Changing a minibinder against a PadR-like protein

The target was a PadR-like family transcriptional regulator from Halorientalis.

Target sequence: MSKHDTRSADVSATDLTAFQKEALLAITRLENSDEEPYGLGIKRQLQERLGEEVNHGRLYPNLDDLVDLGLLEKEALDKRTNTYTLSEEGKELLRAYRDYVDEMVSTAL

Starting design, an 86-residue minibinder: SELEALLRSDPELGRLFEDYAQRMKDYSDAKKAGLDEAVVEARLDAVAAAYDRMVDRVPQLDDDNELIDQLMDLVKEYIKEVERRQ

Computed backbone of the complex, before any changes:
């Protein structure tokens, strides 16, 4: 199965770039806070996490790619701005990724 | 939209937008075609550079979620129109 042809529940964390995985985690953190997950909020979380500037022009194409993969939902919470939230598929992907990382760390460390 | 009005009143911004939208289409096409990761990344670099040129002219594209969202919507419309002509 080609990674570039996958759009649905068959997408796994290993199909994503490191940047895309970090973006999903940033959105998760925002969903657990009082801050709305607007693109600029996601950018700030990524910059804090990565310790480097995140170009807005690189961020948005990756957010749209994650929406196209069915891992994010893009919703208008007010009249003119959108938020990005995890779909159920996105949540399942992150849970599987968490379990994978935990397994690898537990056996190697 | 506010961005549409700006694009109509500023021909150079309009040209920068068309360049940005074309770079976005090239990036999207490269991903759909399954091209090598280095090619896809180079296309994304071109997208980022084109975005930065628009920010130089309209600084609010770096700090206004509403205007940024309008830009993304217009890019999708541009790509649909280009694809319809093909």
């Amino acid at each position: 199965m080609s990674k570039h042809d996958t759009r649905s529940a068959d997408v796994s964390a290993t199909d994503l770039t490191a940047f895309q995985k970090e973006a999903l985690l940033a959105i998760t953190r925002l969903e657990n806070s009082d801050e709305e997950p607007y693109g600029l909020g996601i950018k700030r979380q990524l910059q804090e996490r990565l310790g480097e500037e995140v170009n807005h022009g690189r961020l948005y194409p990756n957010l749209d790619d994650l929406v196209d993969l069915g891992l994010l939902e893009k919703e208008a919470l007010d009249k003119r701005t959108n938020t990005y939230t995890l779909s159920e598929e996105g949540k399942e992907l992150l849970r599987a990724y968490r379990d994978y990382v935990d397994e690898m760390v537990s056996t190697a460390l | 939209s506010e961005l549409e009005a700006l694009l109509r009143s500023d021909p150079e911004l309009g040209r920068l937008f068309e360049d940005y939208a074309q770079r976005m289409k090239d990036y999207s096409d490269a991903k759909k075609a399954g091209l090598d990761e280095a090619v896809v990344e180079a296309r994304l670099d071109a997208v980022a550079a084109a975005y930065d040129r628009m920010v130089d002219r309209v600084p609010q594209l770096d700090d206004d979620n509403e205007l940024i969202d309008q830009l993304m919507d217009l890019v999708k419309e541009y790509i649909k129109e280009v694809e319809r002509r093909q």

All structures and binding effects below were computed, and none is an experimental finding.

The first candidate was I68->Y, which was predicted to weaken binding greatly. The binder's I68, on helix 4, had rested against the target's L40, H56 and Y60. With tyrosine there, the complex could not be modelled reliably. The larger ring may not have fitted these surroundings, but there were no trustworthy contacts to check. The starting design remained the running best.

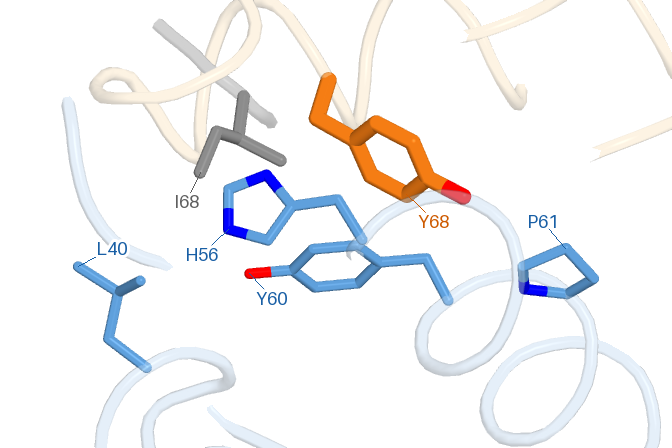
I68->Y is shown with the old side chain in gray, the new one in orange, and the target's L40, H56, Y60 and P61 in blue. The close-ups each come from a single predicted structure, whose polar contacts are dashed; only those that persist from model to model count as bonds in the text.

With the running best as the baseline, E66->Q kept predicted affinity about level. The binder's E66, on helix 4, had formed a salt bridge with the target's R80. Glutamine stayed against that arginine and hydrogen-bonded to it, so a neutral polar partner apparently served about as well as a charged one. The change was not kept.

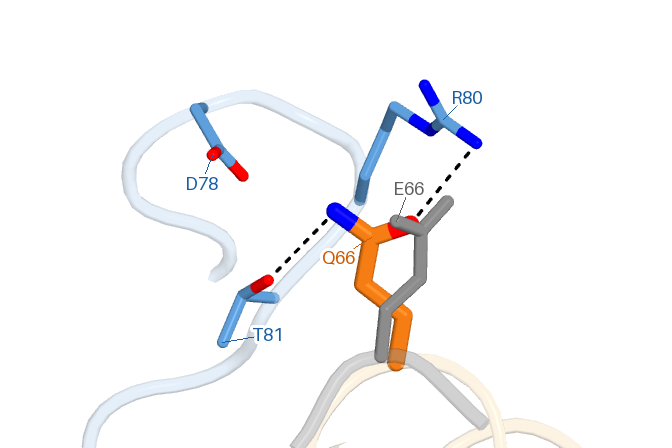
E66->Q is shown with the target's D78, R80 and T81.

Once D69->Q was made, the modelled interaction was weakened. The binder's D69, also on helix 4, had touched the target's N82 and hydrogen-bonded to its backbone. Glutamine still bonded to N82 and now touched T81, but the backbone bond was gone, and the binder's I68 lost the target's L40. A new bond from the backbone of the binder's A48 to the target's N55 did not compensate. The shorter aspartate probably fitted better, and it stayed.

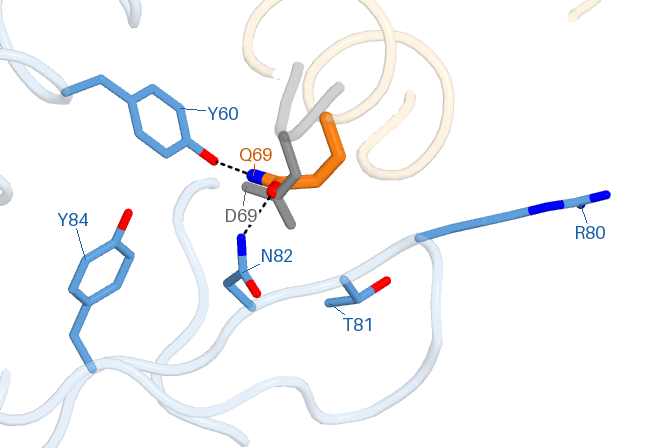
D69->Q is shown with the target's Y60, R80, T81, N82 and Y84.

The prediction for D62->L + N65->D was stronger binding. In the loop before helix 4, the binder's position 62 traded a salt bridge with the target's K43 for leucine contact with H56. On helix 4, the new D65 retained asparagine's contacts with the target's Y38 and L40, including the hydrogen bond to the L40 backbone, and added T81. The binder's Y27 also settled against the target's own D65. Either added nonpolar contact or a better acceptor for the backbone could have helped, and neither change could be credited alone. Both entered the running best.

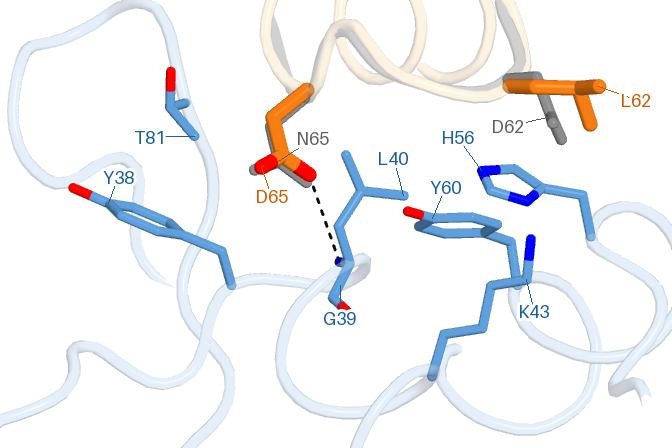
D62->L + N65->D is shown with the target's Y38, G39, L40, K43, H56, Y60 and T81.

Next, K31->L lowered predicted binding sharply. The binder's K31, on helix 2, had made a salt bridge with the target's D65, whereas leucine only grazed that residue and T17. The neighboring Y27 also lost its hold on the target's P61 and D65, though a few contacts formed elsewhere. Leucine cannot pair with a carboxylate, and losing that pairing seems to have loosened this part of helix 2. Lysine stayed.

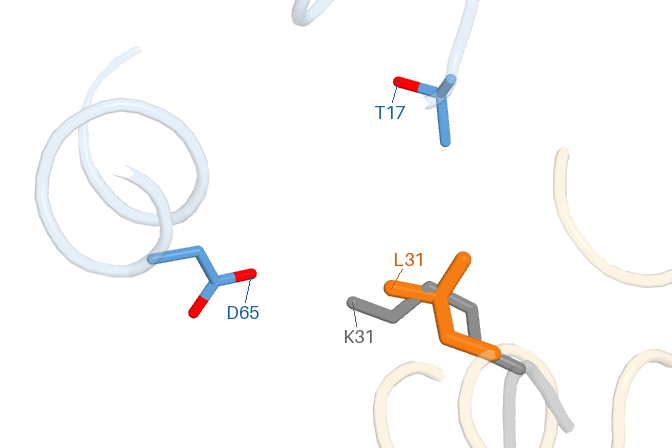
K31->L is shown with the target's T17 and D65, the old binder overlaid on the new pose.

When D65->E was applied to the binder, predicted binding was essentially unchanged. Glutamate preserved aspartate's contacts with the target's Y38, L40 and T81 and added hydrogen bonds to Y60 and the G39 backbone. Meanwhile, the binder's Y27 and I68 gave up some packing. The gains and losses may have cancelled, and aspartate was retained.

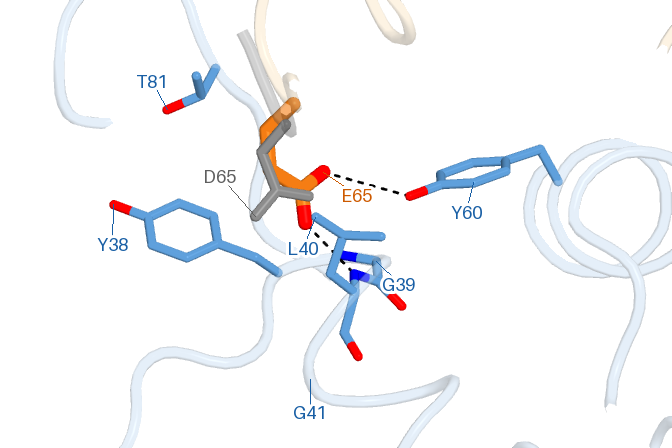
The binder's D65->E is shown with the target's Y38, G39, L40, G41, Y60 and T81.

Against the running best, V55->A raised predicted affinity. Neither valine nor alanine at this position on the binder's helix 3 touched the target consistently, so the contacts did not explain the gain. Alanine favors helices more than valine does, which might have helped the binder hold its shape. The change joined the running best.

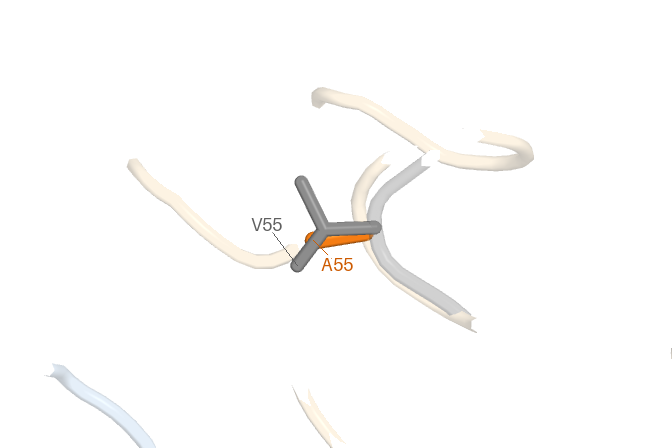
V55->A is shown, with no target residue near enough to draw.

Once the binder's D65->L was made, the computed interaction was badly undermined. Aspartate had sat against the target's Y38, L40 and T81, while leucine only brushed R80 and T81. Farther off, the binder's E41 lost its salt bridge to the target's R58, L44 lost P61, and Y27 switched its hydrogen bond from the target's D65 to N62. Asparagine, aspartate and glutamate had all bonded to the L40 backbone, suggesting that position 65 needed a polar side chain. Leucine was discarded.

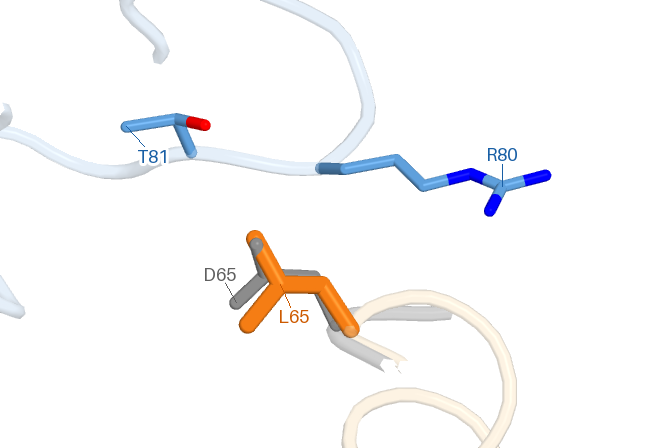
The binder's D65->L is shown with the target's R80 and T81, the old binder overlaid on the new pose.

D52->Y was expected to weaken binding considerably. The binder's D52, on helix 3, had hydrogen-bonded to the target's N55, and tyrosine merely leaned against it. Helix 2 was disturbed too, with Y27 losing the target's P61 and D65 despite new contacts elsewhere. A bulky ring was probably a poor substitute for a short hydrogen-bond acceptor, so D52 stayed.

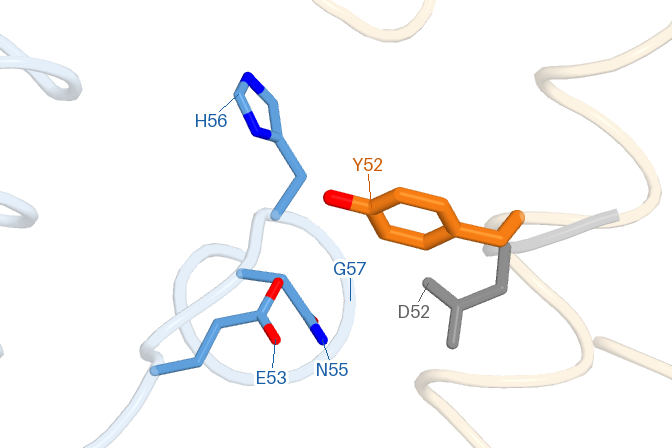
D52->Y is shown with the target's E53, N55, H56 and G57.

In the next candidate, M54->L held predicted binding about steady. This position on the binder's helix 3 had no lasting target contact before or after, and exchanging similar nonpolar side chains plausibly disturbed little. The running best kept methionine.

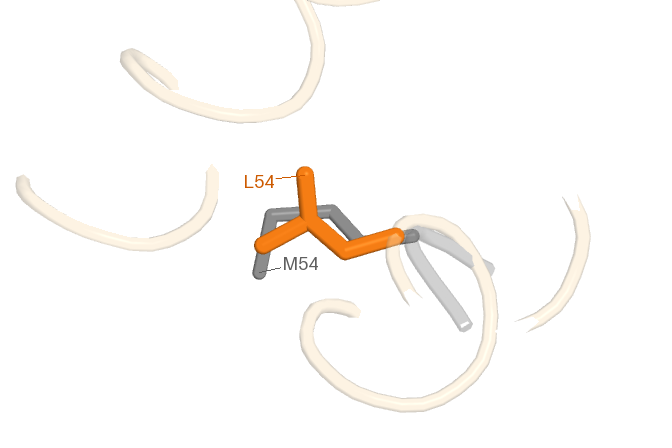
M54->L is shown, with no target residue within drawing range.

When E41->L was applied, modelled binding became much weaker. The binder's E41, on helix 3, had formed a salt bridge with the target's R58, and leucine found no stable partner. No other contacts were seen to change, which pointed to the charge pair itself as important. Glutamate was retained.

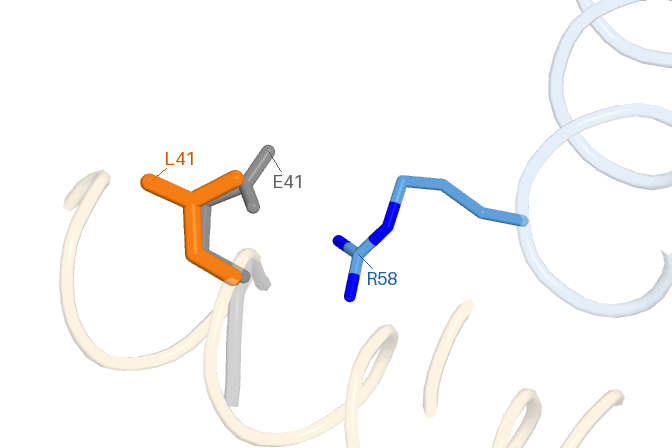
E41->L is shown with the target's R58.

Relative to the running best, the binder's D65->P + M72->E greatly lowered predicted affinity. Proline still touched the target's L40 but lost the backbone hydrogen bond, along with Y38 and T81. Farther along helix 4, E72 lay against the target's Y60 as methionine had, but brought a negative charge near the target's D64. The binder's L62 also left the target's H56, which I68 now touched. The lost bond, a strained helix and charge repulsion were all possible causes that this pair could not separate. Neither change was kept.

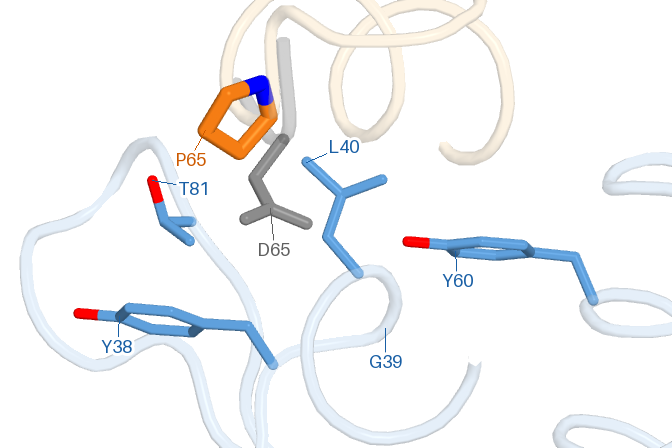
The binder's D65->P is shown with the target's Y38, G39, L40, Y60 and T81.

Once A48->N + Y51->I was made on helix 3, the predicted interaction was severely weakened. The binder's A48 had fitted against the target's G57 and R58; asparagine hydrogen-bonded to their backbones and touched N55. The binder's Y51 had covered the target's H56 and G57, but isoleucine reached only H56. The binder's E41, L44 and Y27 lost their links to the target's R58, P61 and D65, respectively. Crowding at 48 or lost ring contact at 51 may have unseated the helix. Both changes were dropped.

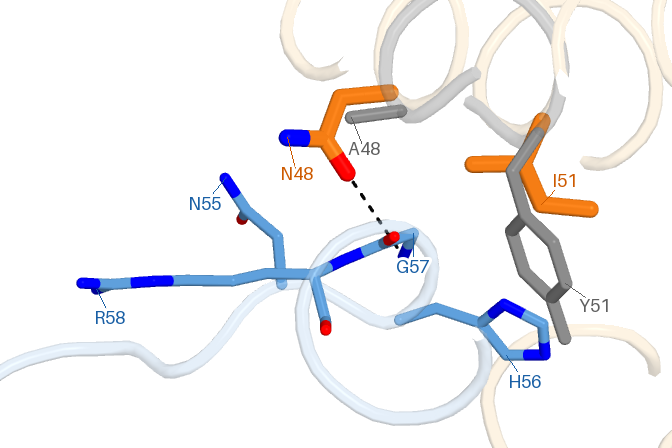
A48->N + Y51->I is shown with the target's N55, H56, G57 and R58.

The expectation for Y27->V was far weaker binding. The binder's Y27, on helix 2, had lain against the target's P61 and D65 and donated a hydrogen bond to the latter. Valine held no contact, and the binder shifted, gaining a few contacts but losing the D45 salt bridge to the target's R58 and L44's contact with P61. A short nonpolar side chain presumably could not anchor this spot, and tyrosine stayed.

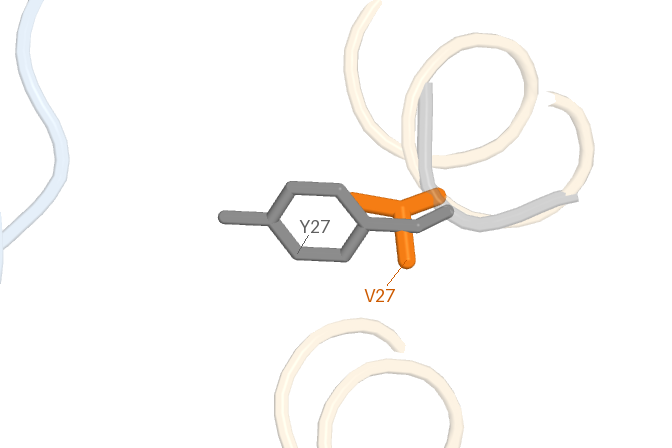
Y27->V is shown with the old binder overlaid on the new pose and no target residue near enough to draw.

At the same position, Y27->R kept predicted binding roughly steady. Arginine replaced tyrosine's packing and hydrogen bond with a salt bridge to the target's D65. Taken with valine, this suggested that reaching and bonding to that carboxylate mattered more than having a ring. The running best was unchanged.

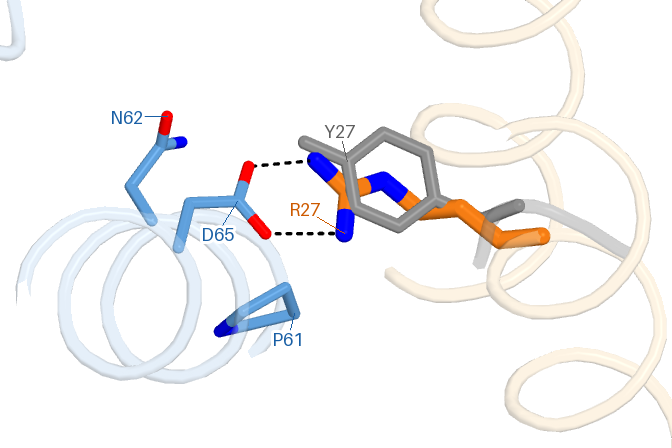
Y27->R is shown with the target's P61, N62 and D65.

When I68->Y was applied again, now to the running best, predicted binding strengthened. The binder's I68 had touched the target's L40 and Y60; tyrosine kept Y60 and hydrogen-bonded to the target's D64. The binder's own D64 gained a salt bridge with the target's R80, and its D65 bonded to Y60 while leaving Y38. The binder's M24 and Y27 lost contact with the target's P61. This same change had fared very poorly in the starting design, so the intervening changes at 55, 62 and 65 presumably allowed an arrangement that accommodated the ring, though which mattered was unclear. It was kept.

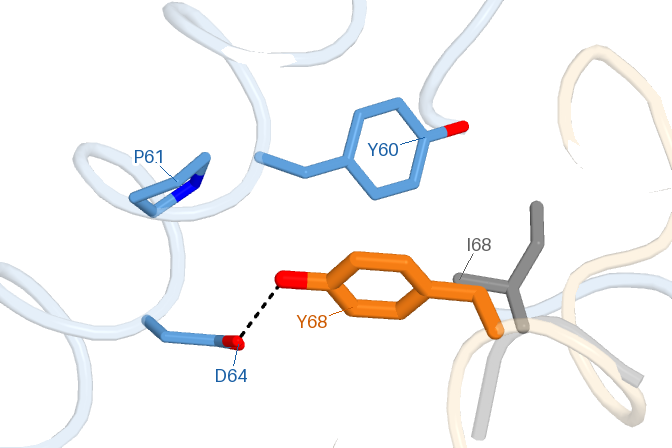
I68->Y is shown with the target's Y60, P61 and D64, the old binder overlaid on the new pose.

The best design overall carried V55->A + D62->L + N65->D + I68->Y. It was predicted to bind far better than the starting design, with a confidently modelled interface.

Final design: SELEALLRSDPELGRLFEDYAQRMKDYSDAKKAGLDEAVVEARLDAVAAAYDRMADRVPQLLDDDELYDQLMDLVKEYIKEVERRQ

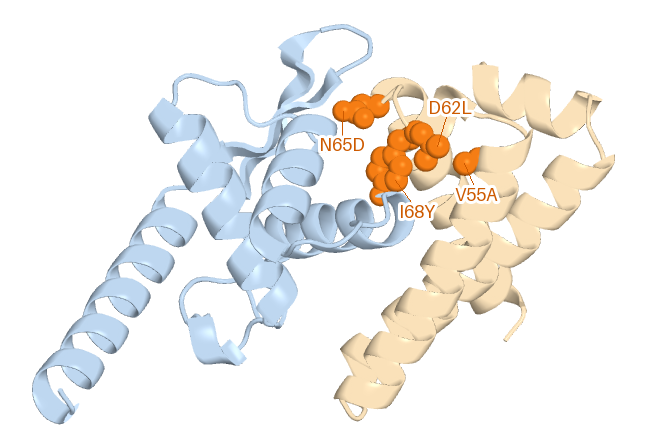
The final complex is shown with the target in pale blue, the binder in pale orange, and side chains that differ from the start as orange spheres.

For this target, the predictions favored charged and polar anchors around close packing. On binder helix 2, they favored lysine at 31 and a long hydrogen-bond donor, tyrosine or arginine, at 27, both facing the target's D65. On helix 3, acidic E41 and D45 met the target's R58, L44 covered R58 and P61, Y51 covered H56 and G57, and D52 bonded to N55. Alanine was preferred at the binder's 55, outside the interface.

Around helix 4, the predictions favored leucine at 62, against the target's H56, together with an acid at 65, which finally bonded to the target's Y60 and N82 backbone. Aspartate was preferred at 69, by the target's K74 and N82, while 66 tolerated glutamine when tested. Tyrosine at 68, against the target's Y60 and D64, was favored only with the other retained changes present. The predictions argued against nonpolar replacements at the binder's 27, 31, 41 and 65, a bulky ring at 52, and the paired changes tried at 48 and 51 and at 65 and 72.